# Edits to a minibinder against an Aureimonas DUF3168 protein

The target is a DUF3168 domain-containing protein from an unclassified Aureimonas.

Target sequence: MLPADPALALQAAIRERLLSSPIMGAIFAPMAIVDGPRHPNMFPSITFGTPQTIANDLTLARRHATIALDLHIWTREEASVEASKLAGIVRSALFASPLTSPEISFADVRYQGTRILRDSSSQHGHAVVSVEAIARWRQ

Starting binder sequence: SFEKEFIKELDEELEKADSEEEKKIIKAYKKIFKELMKKKGDKFDEDLARVLLKSNLQNALVQKLSGEEIRKQLIILIEELKKMNQ

All structures and outcomes below are computed, so they are plausible predictions that no measurement has confirmed.

## Q63N/L77Y

Q63N/L77Y ranks far below the starting binder, which remains the working design. Originally, binder Q63 on helix 3 grazes target P30, and L77 on helix 4 rests against target A26. The variant has no reliable bound structure. Tyrosine may be too bulky beside A26, but the two edits cannot be separated.

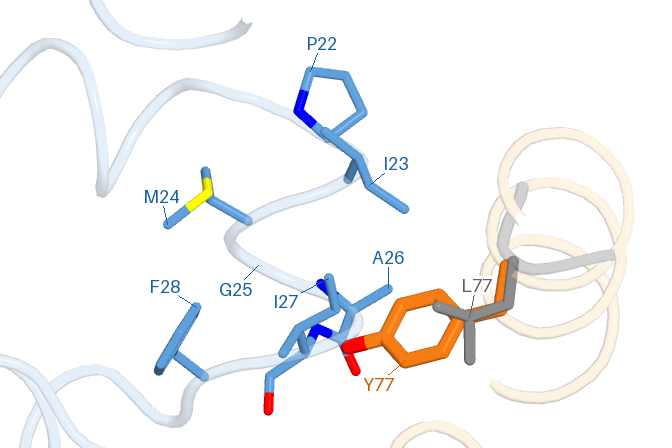
L77Y near target I23, A26 and I27, overlaid on the earlier pose, with the old side chain gray, the new one orange and target residues blue. Only one of the repeated predictions is pictured each time, with dashes for its possible hydrogen bonds; the text counts only contacts that most of the models share.

## V51K/L77Y

V51K/L77Y is predicted to be severely damaging and is discarded. Binder V51 lies against target E82, where lysine could in principle form a salt bridge, but the variant cannot be placed with confidence. Recurring in both variants, L77Y is a suspect, though it is never tested alone.

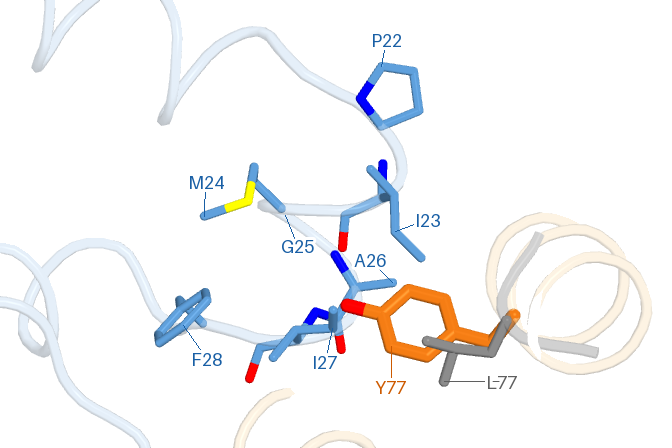
L77Y overlaid on the earlier pose, beside target residues P22 to F28.

## D47L/Q63N

Predicted binding is weaker with D47L/Q63N, which is dropped. Binder position 47 trades a marginal contact with target E82 for one with V81, while N63 only brushes target A29 and P30. Nearby, binder N59 loses its packing against target A29, a possible indirect cost of these peripheral edits.

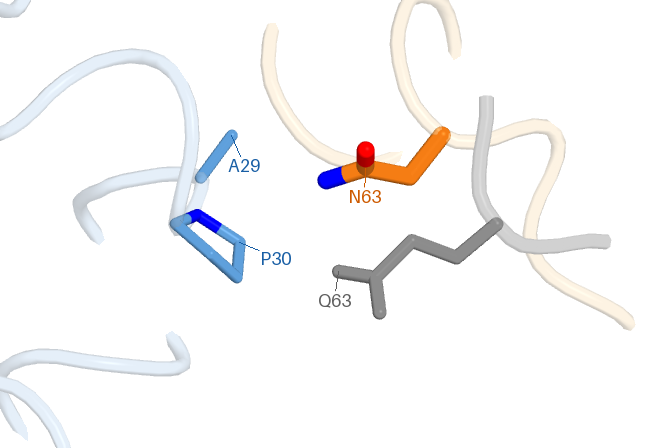
Q63N beside target A29 and P30.

## K43D/L48Y

K43D/L48Y ranks higher and becomes the working design. Binder Y48 keeps the leucine's contact with target K85 and also reaches I89, whereas loop position 43 has no stable contact before or after. Binder N59 gains a hydrogen bond to the target A26 backbone, and D45 loses its salt bridge to target K85. The added contacts may outweigh that loss, but neither edit can be credited alone.

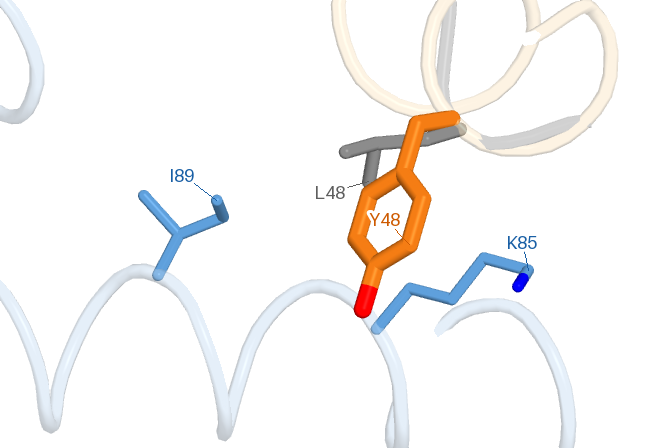
L48Y beside target K85 and I89, with the old binder overlaid on the new pose.

## V51A/Q58T

V51A/Q58T ranks much lower and is not kept. In the working design, V51 touches target E82, K85 and L86; alanine reaches only E82. T58 gives up a faint contact with target F43. Binder Q73 also loses its hydrogen bond to target G25, although V62 picks up target M31. Reduced packing at position 51 is a plausible cause.

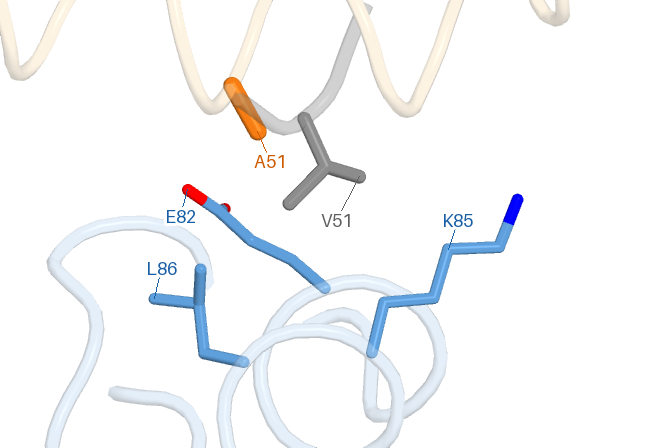
V51A beside target E82, K85 and L86.

## L52I/E80D

L52I/E80D is predicted to be damaging, leaving the working design unchanged. Both positions keep their target partners: I27 and I89 for position 52, and I23 for position 80. However, binder M84 leaves target I89, and the Q73 bond to target G25 disappears. Altered branching or a shorter side chain may disturb the surrounding fit.

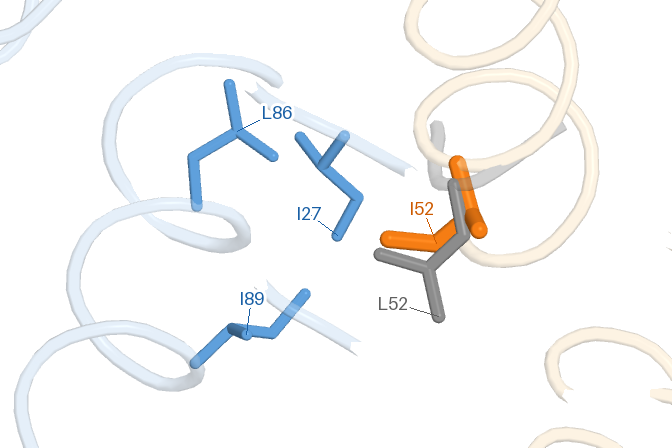
L52I among target I27, L86 and I89.

## N56F/Q73H

With N56F/Q73H, predicted binding is weaker, and neither edit is retained. Binder N56 and Q73 hydrogen-bond to the target backbone at A26 and G25, respectively. Both replacement rings lean on A26 without those bonds, and binder I76 loses target I23. Ring packing appears to be a poor substitute here.

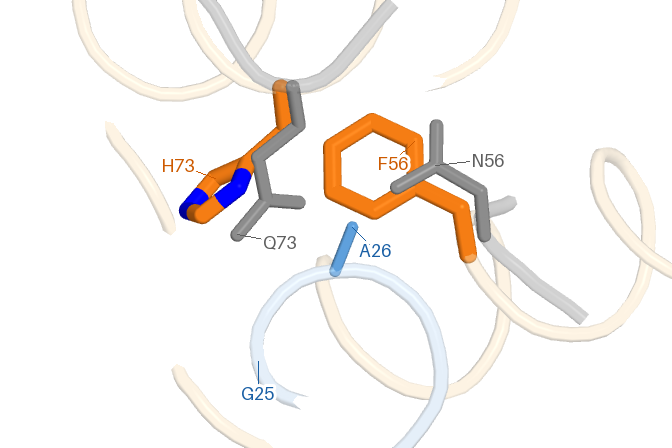
N56F and Q73H beside target G25 and A26.

## N59Q/I76M

N59Q/I76M ranks lower and is set aside. Binder N59 hydrogen-bonds to the backbone of target G25 and A26. Glutamine, one methylene longer, instead lies against target A26, I27 and A29, and binder Q73 also loses its bond to G25. Since M76 preserves contact with target P22 and I23, the lost hydrogen bonds are the likelier explanation.

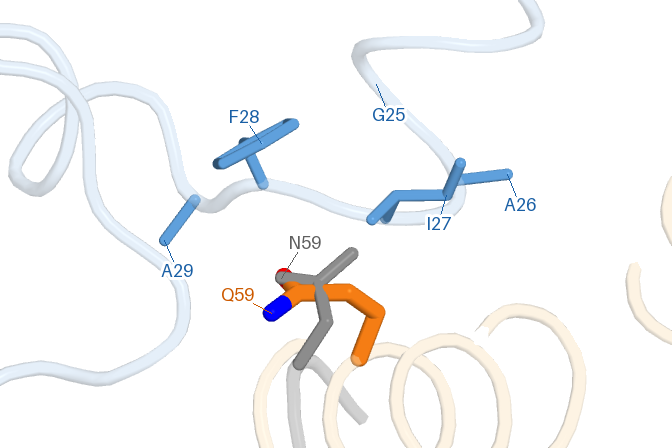
N59Q along target residues G25 to A29.

## N59Y/Q63N

N59Y/Q63N is predicted to be highly damaging and is rejected. The edits replace the amide that bonds to target G25 and A26 and shorten the glutamine resting on target A29. No dependable pose emerges, so the new contacts cannot be used to explain the result.

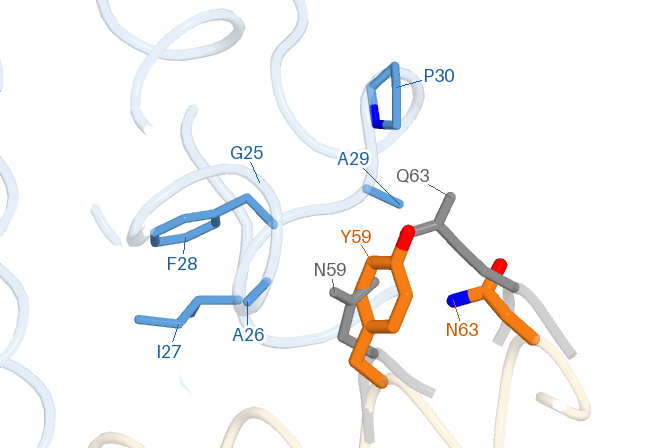
N59Y and Q63N with target residues G25 to P30.

## S55A/V62I

S55A/V62I is predicted to be advantageous, and both edits join the working design. Binder A55 keeps the serine's contacts with target I27 and P44, nonpolar neighbours that may prefer a methyl group to a hydroxyl. Where V62 touches only target M42, the larger isoleucine also covers A29 and M31. Binder N59 and Q63 add packing against target A26 and P30, respectively. Either edit, or both, could supply the gain.

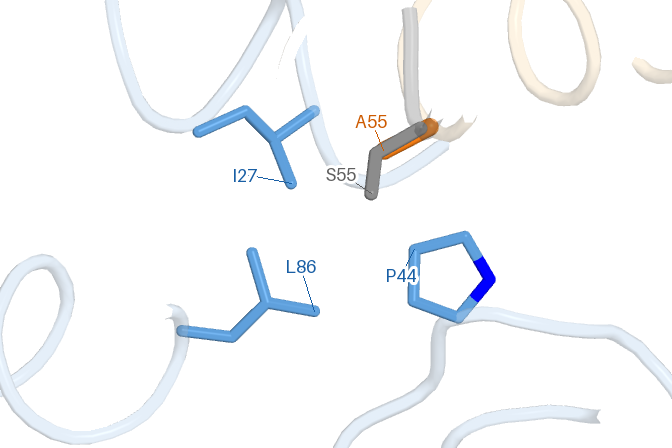
S55A among target I27, P44 and L86.

## A55L/N59F

A55L/N59F ranks below the new working design and is dropped. Binder L55 keeps target I27 but exchanges P44 for L86, which binder V51 no longer touches. F59 spreads over target A26 to A29 but cannot make the asparagine's hydrogen bonds. Although binder L77 gains target I23, both I62 and Q63 lose target A29, suggesting that the added bulk displaces neighbours.

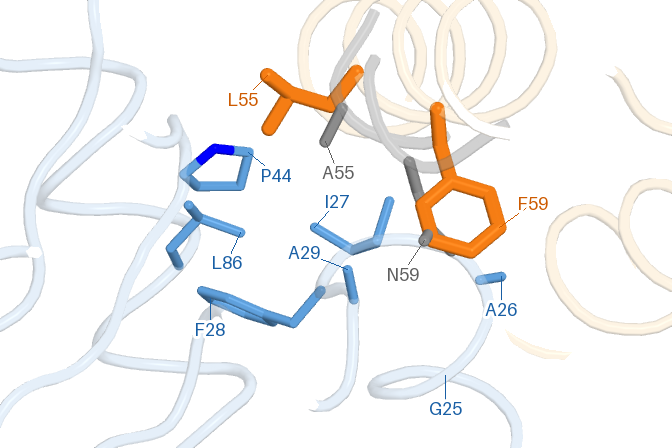
A55L and N59F with target G25 to A29, P44 and L86.

## Y48K/A55L

Predicted binding is far weaker for Y48K/A55L, so it is discarded. Binder K48 loses target I89 and puts a positive charge beside target K85. L55 adds target L86, again as binder V51 loses it, while I62 and Q63 lose target A29 and P30, respectively. Charge repulsion and crowding may both contribute.

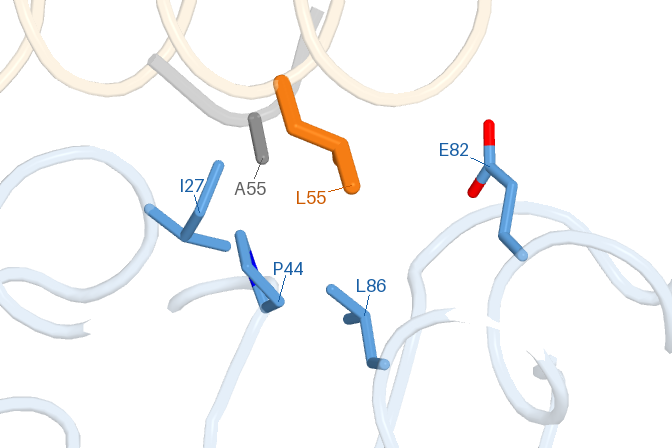
A55L among target I27, P44, E82 and L86.

## Y48H/I62V

Y48H/I62V ranks far lower and is not carried forward. Binder H48 retains target K85 but not I89, V62 retains target M31 and M42 but not A29, and N59 loses packing against target A26. Both edits reduce the binder's hydrophobic surface, which may account for the drop.

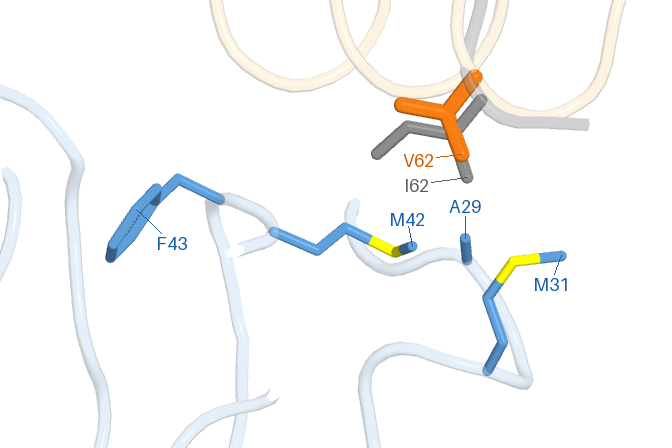
I62V beside target A29, M31, M42 and F43.

## K54R/N59Y

K54R/N59Y is predicted to be strongly damaging, and the working design stands. Binder K54 forms salt bridges with target E77 and E82, whereas arginine scarcely reaches E82. Y59 covers target G25 to A29 and keeps the G25 hydrogen bond, but loses the one to A26. Binder Q73 loses its G25 bond, and I76 leaves target I23. Broader packing apparently fails to offset the lost polar interactions.

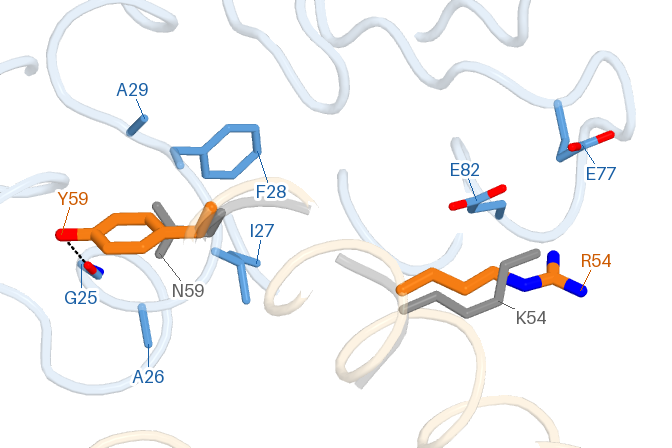
K54R and N59Y with target G25 to A29, E77 and E82.

## N56A/I62N

N56A/I62N is predicted to be tolerated, ranking about level, and is not adopted. Binder A56 gives up the hydrogen bond to target A26. N62 loses target A29 and M31 but keeps M42 and bonds to the F43 backbone. Binder N59 gains target F28, while L52, Q63 and I76 lose some packing. The new bond may balance these losses, and the bond from position 56 seems dispensable.

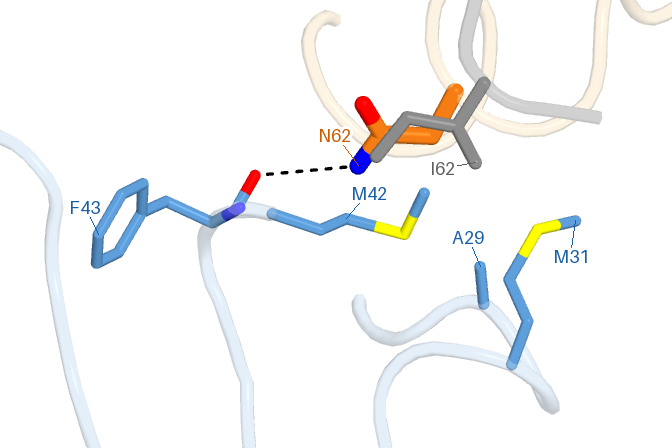
I62N beside target A29, M31, M42 and F43.

## Y48L/N56S

Predicted binding is stronger with Y48L/N56S, which becomes the working design. Binder position 48 returns to leucine, touching target K85 but not I89, and S56 only skims target A26 and I27, without the former hydrogen bond. Binder L77 shifts from target A26 to I23, while N59 loses packing against A26 and I76 against I23.

These contacts do not explain the gain. They do suggest that position 48 need not reach target I89, so any penalty from lysine or histidine more likely reflects polarity. Likewise, any cost of F56 may come from its bulk more than from the missing bond.

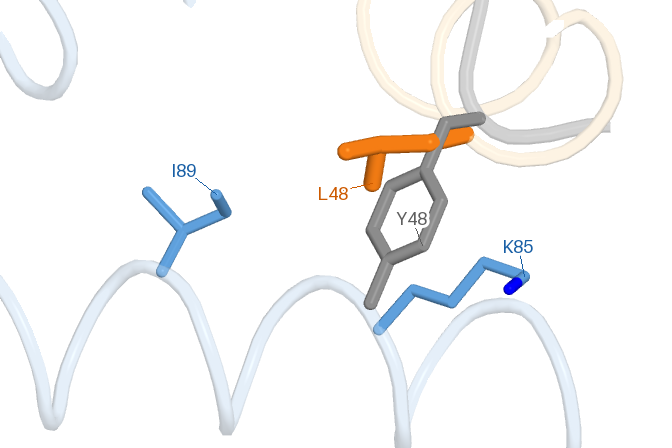
Y48L beside target K85 and I89.

## Q73N/L77M

Q73N/L77M ranks about the same as the working design, which is retained. The shorter N73 still touches target A26 but loses the G25 backbone bond. M77 keeps the leucine's contacts with target I23 and I27 and adds A26, so its flexible nonpolar chain may compensate.

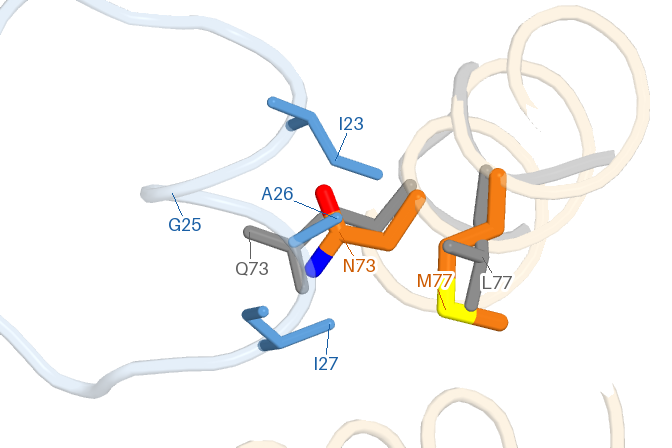
Q73N and L77M beside target I23, G25, A26 and I27.

## The final design

The best design overall is K43D/S55A/N56S/V62I. It ranks far above the starting binder, and its interface is predicted with confidence.

Final binder sequence: SFEKEFIKELDEELEKADSEEEKKIIKAYKKIFKELMKKKGDDFDEDLARVLLKASLQNALIQKLSGEEIRKQLIILIEELKKMNQ

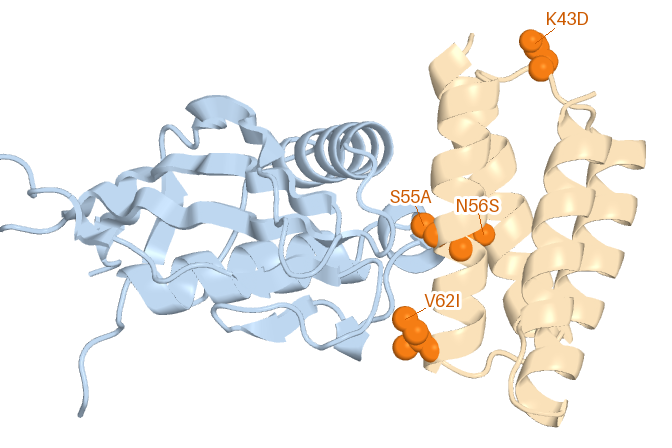
The whole final complex, with the target pale blue, the binder pale orange and the side chains changed by K43D/S55A/N56S/V62I as orange spheres.

## What this target wants from a binder

The predictions favor compact nonpolar side chains along binder helix 3. V51 meets target E82, K85 and L86, L52 spans target I27 and I89, and a small A55 fits against target I27 and P44. Leucine or tyrosine suits position 48 beside target K85. I62 covers target A29, M31 and M42, although a backbone-bonding asparagine is tolerated there alongside N56A. On helix 4, I76, L77, E80 and M84 extend the packing over target P22, I23, I27 and I89.

Among polar binder residues, the predictions favor N59, whose short amide bonds to the target backbone at G25, A26 and A29; every variant replacing it ranks lower. They also favor K54 paired with target E82, Q63 against target A29 and P30, and a small residue at 56. Binder Q73 bonds to target G25, though that bond can be spared when L77M accompanies Q73N.

The predictions disfavor bulk at binder positions 55, 56 and 59, tyrosine at 77, lysine or histidine at 48, and alanine or lysine at 51. Even the conservative L52I/E80D ranks lower. Because every variant carries paired edits, these single-position preferences remain inferences.